Q: The target is a ribonuclease P protein component from unclassified Elusimicrobiota: MKEFAFPRASRLRLKKDFEAVFEAGRKTATSSLVAWHDPGGEKERKLGLMVSKKIGGAVERNRLKRLLREAFRLSKRELKEGTRLIIYPKAGCAVKNLAQARAALEDLRRKARLNNDGK

The starting binder is a nanobody: QVQLQESGGGLVQPGSSLRLSCAASGFNFFAFGMAWVRQAPGKGPEWVSSIQQILDETWYATSVKGRFSISRDNPSKTLYLQMNSLRPEDSAVYYCARTLGFDGYIWLDYRGQGTQVTVSS

Structure prediction before any mutation:
Amino acid sequence: MKEFAFPRASRLRLKKDFEAVFEAGRKTATSSLVAWHDPGGEKERKLGLMVSKKIGGAVERNRLKRLLREAFRLSKRELKEGTRLIIYPKAGCAVKNLAQARAALEDLRRKARLNNDGK
Amino acid sequence: QVQLQESGGGLVQPGSSLRLSCAASGFNFFAFGMAWVRQAPGKGPEWVSSIQQILDETWYATSVKGRFSISRDNPSKTLYLQMNSLRPEDSAVYYCARTLGFDGYIWLDYRGQGTQVTVSS
């Protein structure tokens, strides 16, 4: 069975985009994540990931990347439109499953004031 | 635009110490990672050390770990490399570079003109 991939339009992949978010964006930290973010200039919400080797081996790092991408995909509409988000999981990040990944992203959105609801 | 200027190199004897500096301008200095890269004559570039923007975590090549120390001062936009117990094999042109990653080498997008370190008896 072929797995549907995380949409390319949702990925922050270009060096210039990483540079722009780091240069002018805001930084927010939670208990498990550090993030840089800006409002972007387009409608698509985008995610970039920076997972350190201090997290673990390649299998563990790739699993964490998949969990965070899936959590982002499932909750993308809750994020302010156009947001570009670069996430760095802290050493000791306890995210092991999708529910925990979604909770970590919710905490980040709340602390960064990135919820797309006007509330 | 992005400008990086290294200084502090010189000719020293084995076992000596040197402190390299890199003055940075034209970008939000603490928002990026920084690295030192060196290149000896006839060899490719070698990553030496990095400091990450996220938690100022530091990383070192095996060949320099325990002898070299990277640091930076964000208010003065200056990167440092303290080099102790220098060996002849440390002789190279040392470049400071801006990075967008950690563990070195993800993107080294700008570097300076370099400063020469020569260690000989």
């Amino acid at each position: 069975m072929k797995e549907f991939a995380f949409p390319r339009a949702s990925r922050l992949r270009l060096k210039k985009d990483f540079e722009a978010v780091f240069e002018a964006g805001r930084k927010t930290a939670t208990s498990s994540l550090v993030a840089w973010h800006d409002p972007g200039g387009e409608k698509e919400r985008k995610l970039g990931l920076m997972v350190s080797k201090k997290i673990g081996g390649a299998v563990e790092r790739n699993r964490l990347k998949r969990l965070l991408r899936e959590a982002f995909r499932l909750s993308k509409r809750e994020l302010k439109e156009g947001t570009r988000l670069i996430i760095y999981p802290k050493a000791g990040c306890a995210v092991k499953n999708l529910a925990q990944a979604r909770a970590a992203l919710e905490d980040l959105r709340r602390k960064a004031r990135l919820n797309n609801d006007g509330k | 635009q992005v400008q990086l200027q290294e200084s502090g190199g010189g000719l020293v004897q084995p076992g000596s110490s040197l402190r390299l500096s890199c003055a940075a301008s034209g970008f939000n200095f603490f928002a990026f990672g920084m690295a030192w890269v060196r290149q000896a004559p006839g060899k490719g570039p070698e990553w030496v050390s990095s400091i990450q923007q996220i938690l100022d975590e530091t990383w070192y090549a095996t060949s320099v770990k325990g002898r070299f120390s990277i640091s930076r001062d964000n208010p003065s936009k200056t990167l440092y490399l303290q080099m102790n117990s220098l060996r002849p094999e440390d002789s190279a042109v040392y470049y400071c570079a801006r990075t967008l990653g950690f563990d070195g080498y993800i993107w080294l997008d700008y570097r300076g003109q370099g400063t020469q370190v020569t260690v000989s008896s």

Where do they meet?

A: With residues numbered sequentially along each chain, binder loops CDR1 and CDR3 meet a target helix bearing Lys15, Glu19, Phe22 and Glu23. CDR2 lies on the target's strand residues Val34, Trp36 and Tyr88, and the site extends to its Lys53 and Lys54. All structures and binding effects here are computed, not measured.

Q: What comes of Phe27 to Asn in CDR1 with Asp109 to Tyr in CDR3?

A: Phe27 grazes target Glu23, while Asp109 rests against target Lys15, near the like-charged Glu19. The design is predicted to bind worse than its parent, the best design so far, and is dropped. It has no reliable pose to explain why.

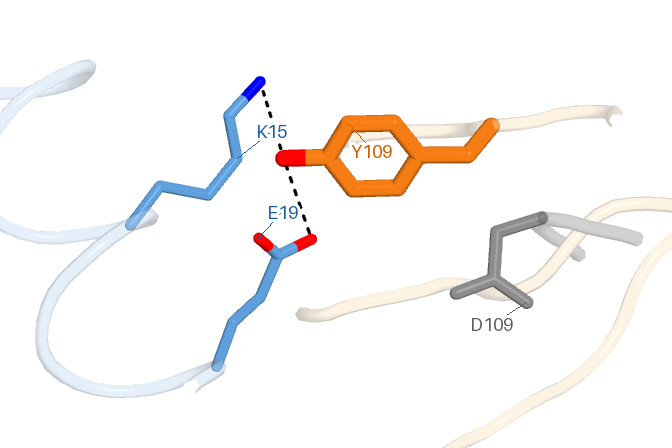
Asp109 to Tyr by target Lys15 and Glu19, with the old side chain gray, the new one orange and target residues blue. In every panel, a dashed line is a polar contact in that particular model; some don't hold up in repeat predictions, and the text doesn't count them.

Q: And Ala31 to Asn in CDR1 with Ile54 to Val in CDR2?

A: Ala31 brushes target Phe22, and Ile54 sits on target Val34, Trp36 and Tyr88. This is a predicted gain, and both edits are kept. Val54 holds the same hydrophobic patch, while Asn31 lies against Phe22 and hydrogen-bonds to its backbone. That bond may help, though neither edit is tested alone.

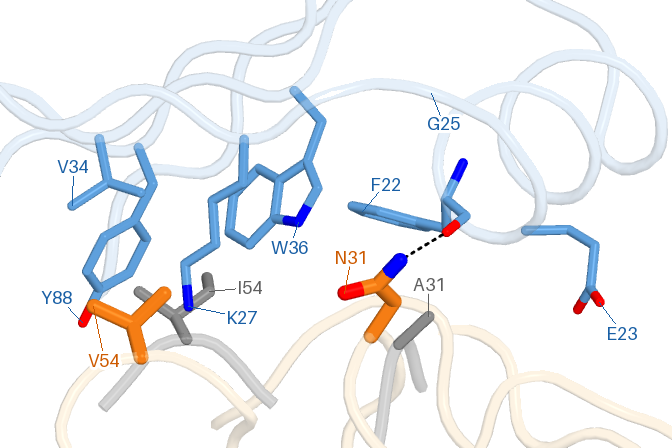
Ile54 to Val and Ala31 to Asn, with target Phe22, Val34, Trp36 and Tyr88.

Q: What about Gly101 to Ile and Gly104 to Asp in CDR3?

A: Gly101 just reaches target Met50, and Gly104 has no lasting contact. Predicted binding is about level, so the parent stays. Ile101 still only grazes Met50, and Asp104 forms a salt bridge with target Lys65, to no evident net benefit.

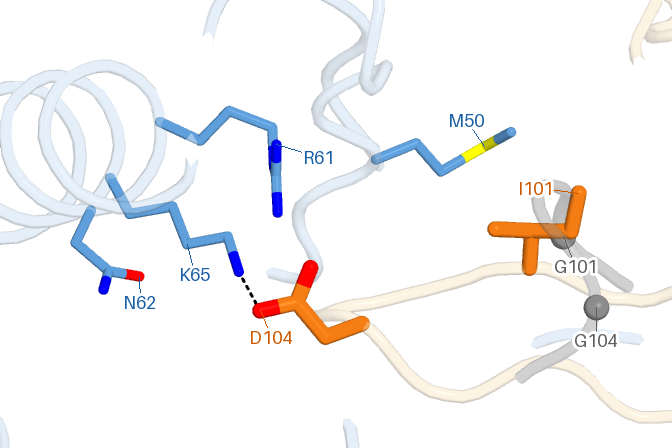
Gly104 to Asp and Gly101 to Ile near target Met50 and Lys65, with the old binder overlaid on the new pose.

Q: Suppose Gly104 to Asp comes with Gln52 to Leu and Phe102 to Ile?

A: In CDR2, Gln52 touches and hydrogen-bonds to target Tyr88. In CDR3, Phe102 leans on target Met50 and Gly104 has no partner. The design is predicted to bind better and becomes the parent. Leu52 only skims Tyr88, and neither Ile102 nor Asp104 makes steady contact. Binder Trp59 picks up target Lys53, but the contacts do not really explain the gain.

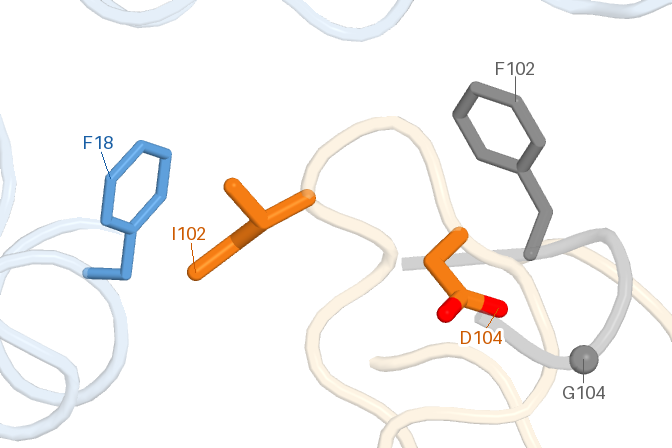
Phe102 to Ile and Gly104 to Asp near target Phe18, with the old binder overlaid on the new pose.

Q: How do Arg98 to Ser and Tyr105 to Gly fare in CDR3?

A: Arg98 lies against target Glu19 in a salt bridge, while Tyr105 has no stable contact. The predicted loss is large, and both edits are discarded. No trustworthy pose emerges, but losing the charge pair and loosening the loop with glycine could each contribute.

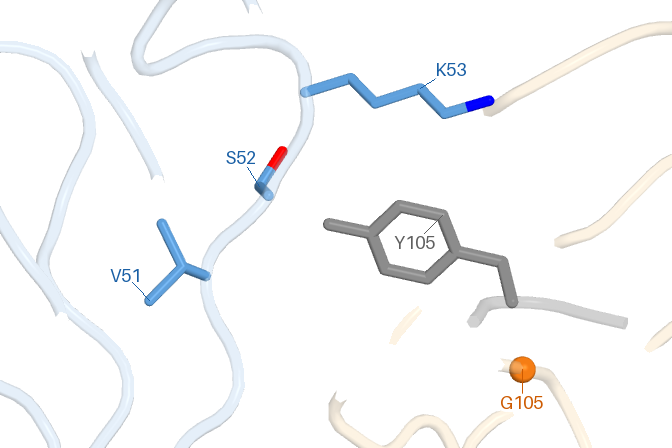
Tyr105 to Gly near target Val51, Ser52 and Lys53, with the variant overlaid on the parent's pose.

Q: What does Gln53 to Phe do in CDR2?

A: Gln53 rests on target Trp36. The edit brings a predicted loss and is dropped. The ring reaches target Phe22, Trp36, Met50 and Tyr88, yet binder Val54 leaves Trp36 and binder Glu57 loses its hydrogen bond to target Ser52. The extra bulk probably unseats its neighbours.

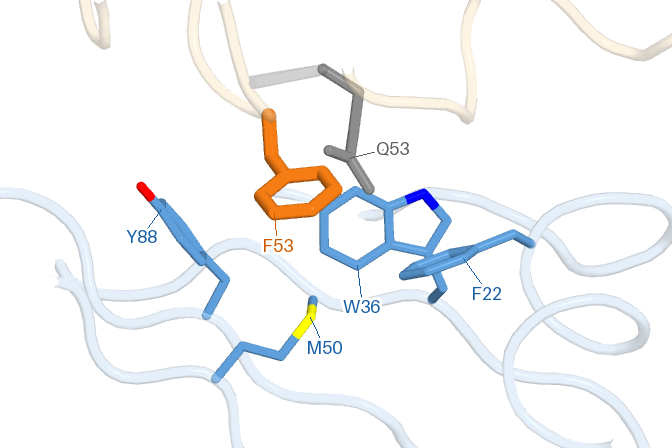
Gln53 to Phe among target Phe22, Trp36, Met50 and Tyr88.

Q: And Arg98 to Asn, by itself?

A: Arg98 is the salt-bridge partner of target Glu19. This design is predicted to bind worse, so arginine stays. Asn98 has no steady contact, which suggests the position needs length and positive charge to engage that acid.

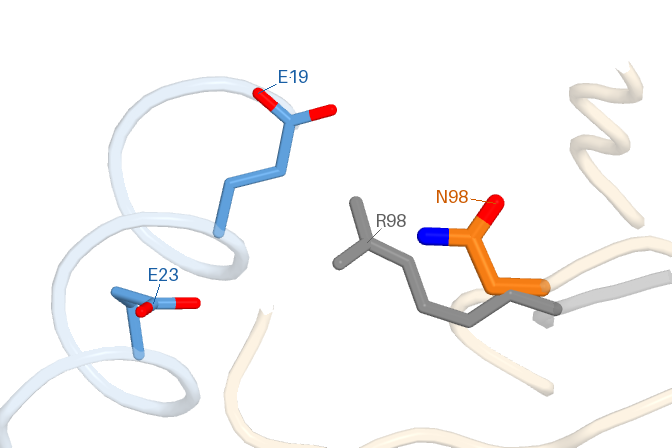
Arg98 to Asn, with target Glu19 and Glu23.

Q: What about Asn28 to Gly with Asn31 to Met in CDR1?

A: Asn28 nestles against target Glu23, hydrogen-bonding through both residues' backbones, and Asn31 bonds to the backbone of target Phe22. A predicted loss leaves the parent in place. Gly28 hardly reaches Glu23, and Met31 touches Phe22 without bonding. Nonpolar contact seems a poor substitute for these hydrogen bonds, though the edits cannot be separated.

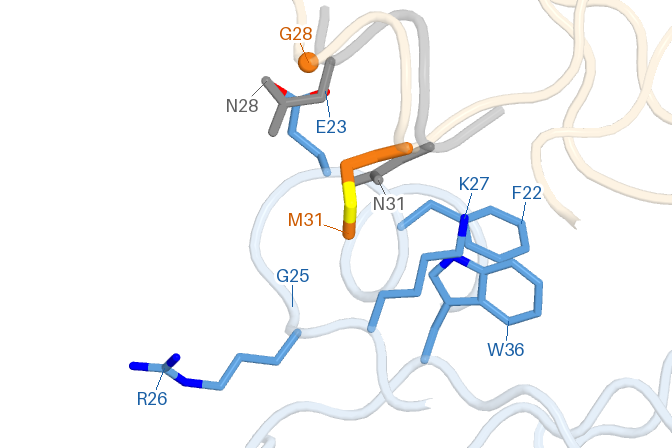
Asn31 to Met and Asn28 to Gly, with target Phe22, Glu23 and Trp36.

Q: What happens with Asn28 to His, Phe32 to Arg and Asp103 to Trp together?

A: Asn28 bonds to target Glu23, Phe32 covers target Glu19, Phe22 and Glu23, and Asp103 in CDR3 pairs with target Lys65. The design is predicted to bind far worse and is set aside. With no dependable pose, the cause is uncertain, but hydrogen bonds, aromatic packing and a salt bridge are all put at risk.

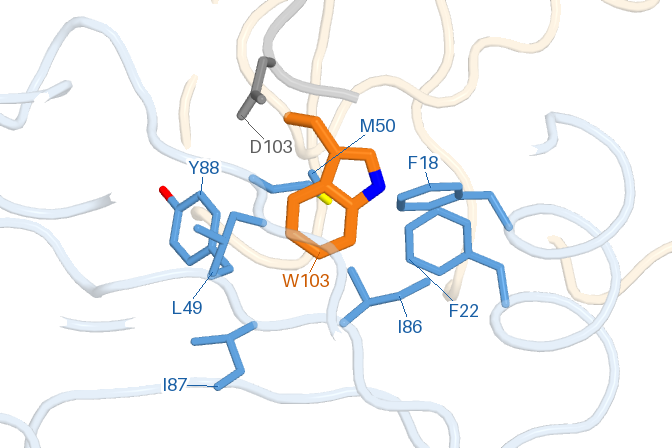
Asp103 to Trp near target Phe18, Phe22, Leu49 and Met50, with the variant overlaid on the parent's pose.

Q: How about Leu55 to Glu in CDR2?

A: Leu55 has no lasting hold on the target. The result is a predicted gain, and Glu55 is carried forward. It lies against target Tyr88 and Lys90, hydrogen-bonding to Tyr88 and the backbone of target Ala91. A carboxylate likely suits this edge because it accepts hydrogen bonds that leucine cannot, close to a positive lysine.

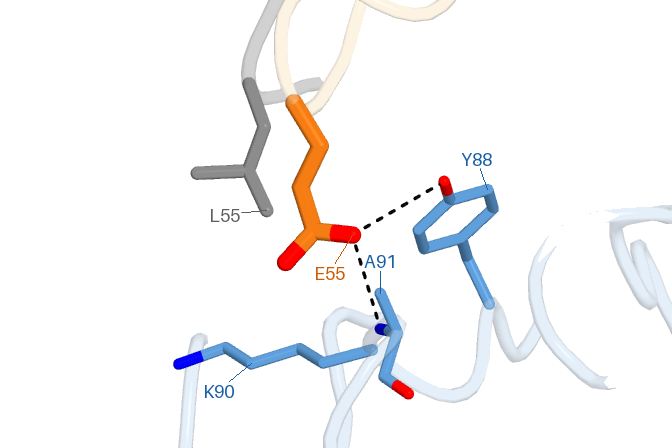
Leu55 to Glu beside target Tyr88, Lys90 and Ala91.

Q: And next door, Asp56 to Pro?

A: Asp56 lightly touches target Lys54. The prediction hardly moves, and the edit is not kept. Pro56 makes no steady contact, so that light touch probably matters little.

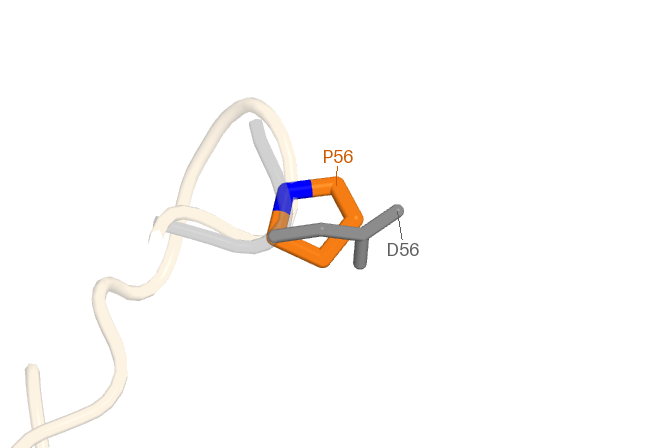
Asp56 to Pro, with no target residue close enough to draw.

Q: What does Tyr105 to Arg do in CDR3?

A: In this parent, Tyr105 brushes target Arg11. Predicted binding is much the same, and tyrosine stays. Arg105 finds no partner. Elsewhere, binder Asp109 gains a salt bridge to target Lys15 while binder Asp103 loses its bridge to target Lys65, changes that may offset each other.

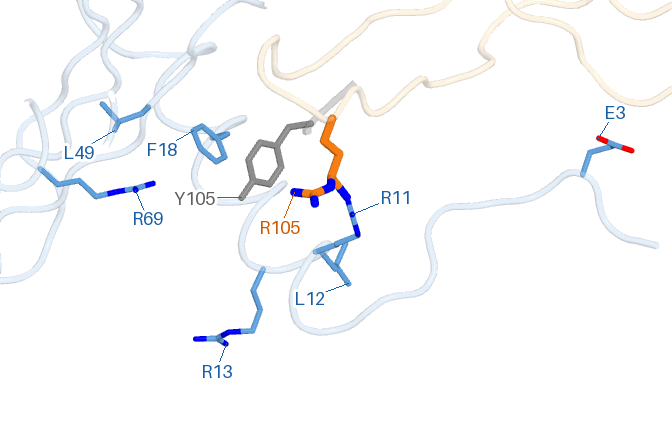
Tyr105 to Arg, with target Arg11, Phe18, Leu49 and Arg69.

Q: What about Gly101 to Ile, now alone?

A: Gly101 again just reaches target Met50. This time the design is predicted to bind better, and it becomes the parent. Ile101 still only grazes Met50, but the pose shifts: binder Leu100 gains target Phe22, and binder Ile102 trades target Met50 and Ser52 for Phe18. Isoleucine may stiffen CDR3 and seat its neighbours. Since it gives no gain in the earlier pairing with Asp104, the effect seems to depend on the surrounding sequence.

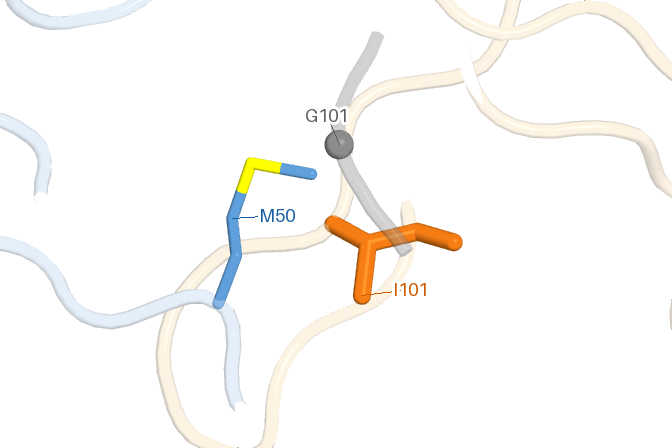
Gly101 to Ile beside target Met50.

Q: And Trp107 to His in the same loop?

A: Trp107 lies on target Leu14 and Lys15. A predicted loss follows, so tryptophan is retained. His107 makes no stable contact, the pose moves, and binder Ile102 leaves target Phe22, Gly48 and Ile86. The broad indole ring may brace the loop in a way the smaller, more polar ring cannot.

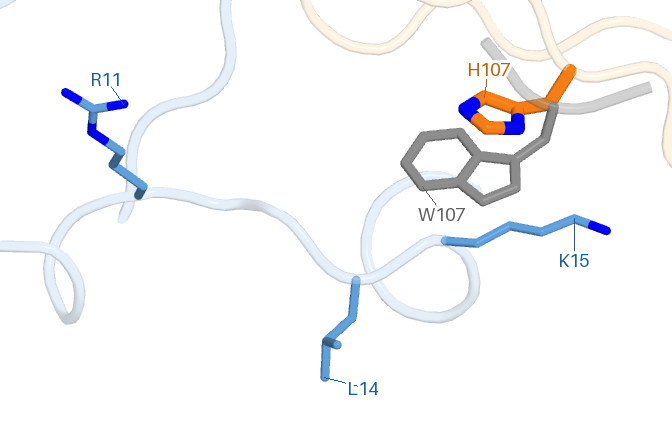
Trp107 to His, with target Arg11, Leu14 and Lys15.

Q: Back in CDR1, how do Asn28 to Ser and Phe32 to Asn fare?

A: Asn28 holds target Glu23, and Phe32 spans target Glu19, Phe22 and Glu23. The pair gives a large predicted loss and is dropped. Ser28 keeps only the bond from its own backbone to Glu23, and Asn32 hydrogen-bonds to Glu23 without the ring's packing. Uncovering the helix is a plausible cause, although either edit could contribute.

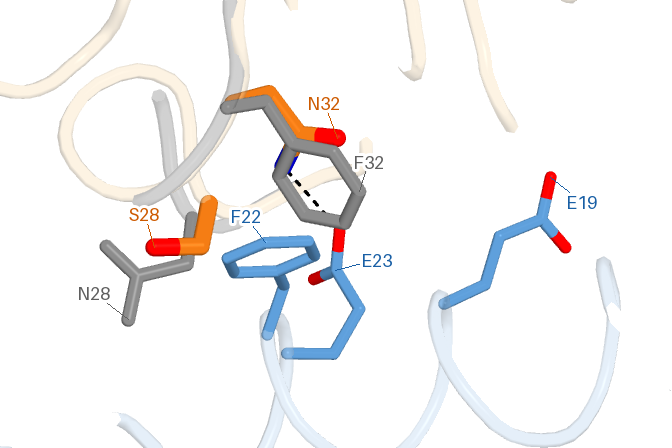
Phe32 to Asn and Asn28 to Ser, with target Glu19, Phe22 and Glu23.

Q: What of Thr99 to Ile in CDR3?

A: Thr99 has no steady contact with the target. Predicted binding is essentially unchanged, and the parent stands. Ile99 has none either, so its added hydrophobic surface apparently goes unused.

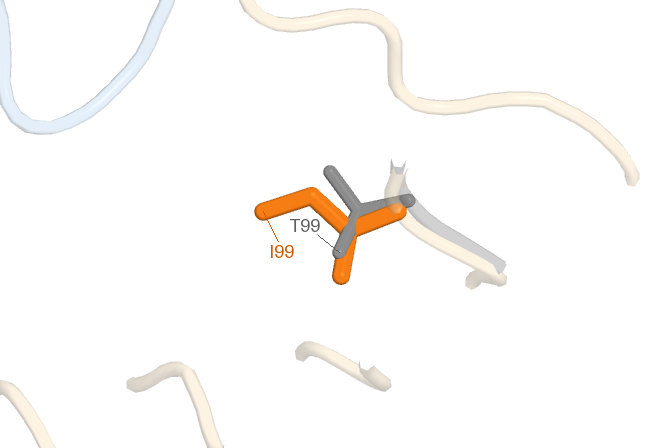
Thr99 to Ile, with no target residue near enough to show.

Q: And Leu108 to Ile, also in CDR3?

A: Leu108 likewise has no regular partner on the target. The design is predicted to bind worse and is not kept. Ile108 gains no contact, but the pose shifts and binder Ile102 loses target Phe22 and Gly48. Branching closer to the backbone may alter how the loop sits.

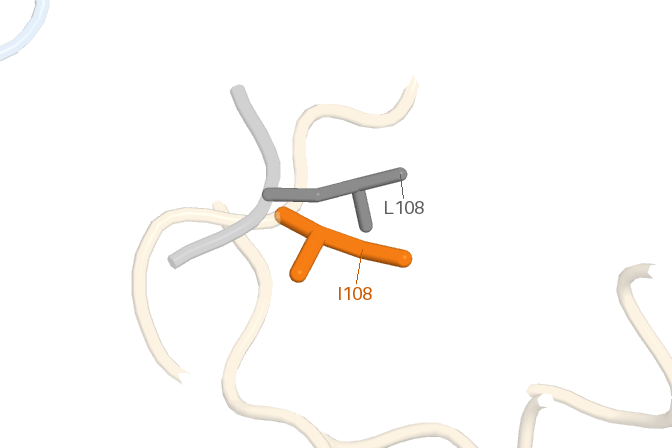
Leu108 to Ile, with no target residue in drawing range.

Q: What does Gly33 to Ala do in CDR1?

A: Gly33 makes no lasting target contact. There is no clear predicted gain or loss, so glycine remains. Ala33 also stays clear of the target, and its methyl group seems to be tolerated.

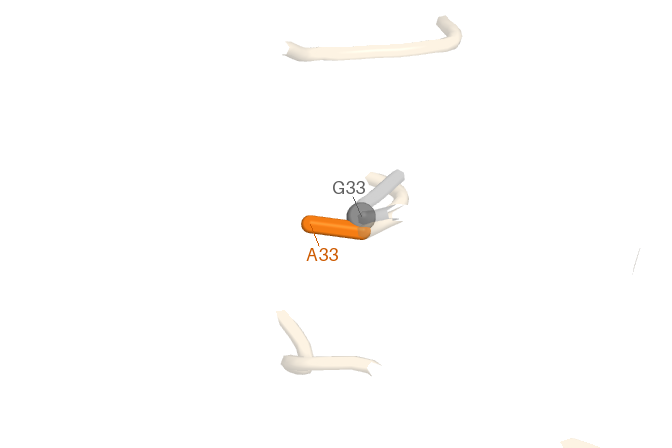
Gly33 to Ala, with no target residue close enough to appear.

Q: How about Thr58 to Lys in CDR2?

A: Thr58 has no stable target contact. The design comes out about even with the parent in predicted binding and is not adopted. Lys58 finds no partner, which probably explains why the added charge matters little.

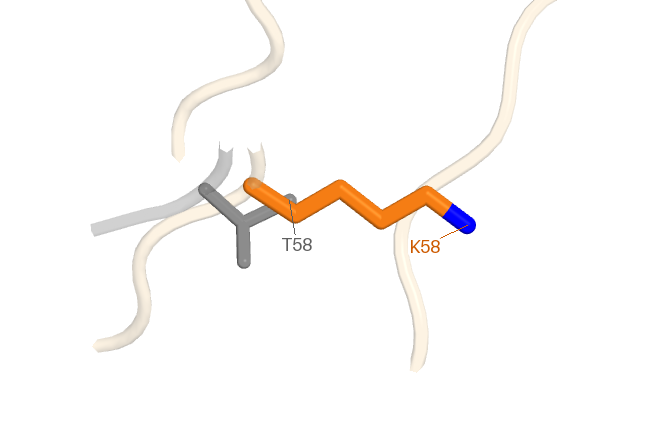
Thr58 to Lys, with no target residue near enough to draw.

Q: Which design is best overall?

A: The one carrying Ala31 to Asn, Gln52 to Leu, Ile54 to Val, Leu55 to Glu, Gly101 to Ile, Phe102 to Ile and Gly104 to Asp. It is predicted to bind far better than the start, with a confidently modelled interface.

Its sequence is: QVQLQESGGGLVQPGSSLRLSCAASGFNFFNFGMAWVRQAPGKGPEWVSSILQVEDETWYATSVKGRFSISRDNPSKTLYLQMNSLRPEDSAVYYCARTLIIDDYIWLDYRGQGTQVTVSS

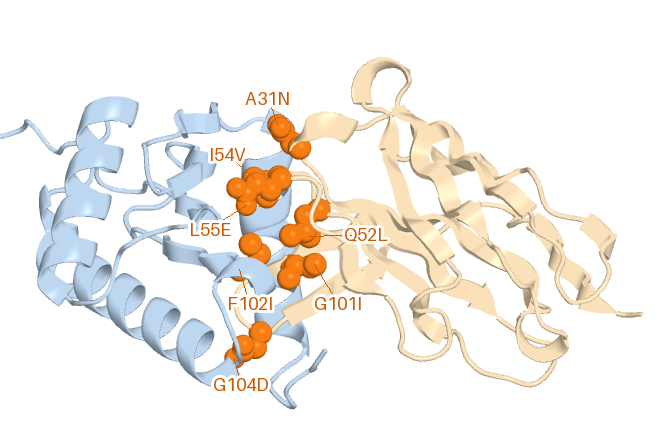
The final complex, with the target pale blue, the binder pale orange and side chains that differ from the start as orange spheres.

Q: So what does this target want from a binder?

A: Along the target helix, the predictions favor hydrogen-bonding asparagines at binder positions 28 and 31 and an aromatic ring at 32, though these are only tested in combinations. Single edits support a long positive side chain at 98 for target Glu19 and a large aromatic at 107 for target Leu14 and Lys15.

Over the target's strands, they favor modest side chains, Gln53 and Val54, with the acids Glu55 and Glu57 bonding to target Tyr88. In the final model, binder Leu100 and Ile102 supply hydrophobic contact around target Phe22, apparently helped by Ile101, while binder Asp103 and Asp104 pair with target Arg69 and Lys65. The separate worth of those salt bridges is unclear.

The predictions argue against a bulky ring at binder position 53, removing the charge at 98, shrinking the ring at 107 or stripping CDR1 of its contacts. They also favor keeping Leu108, where even a conservative edit with no steady target contact brings a predicted loss.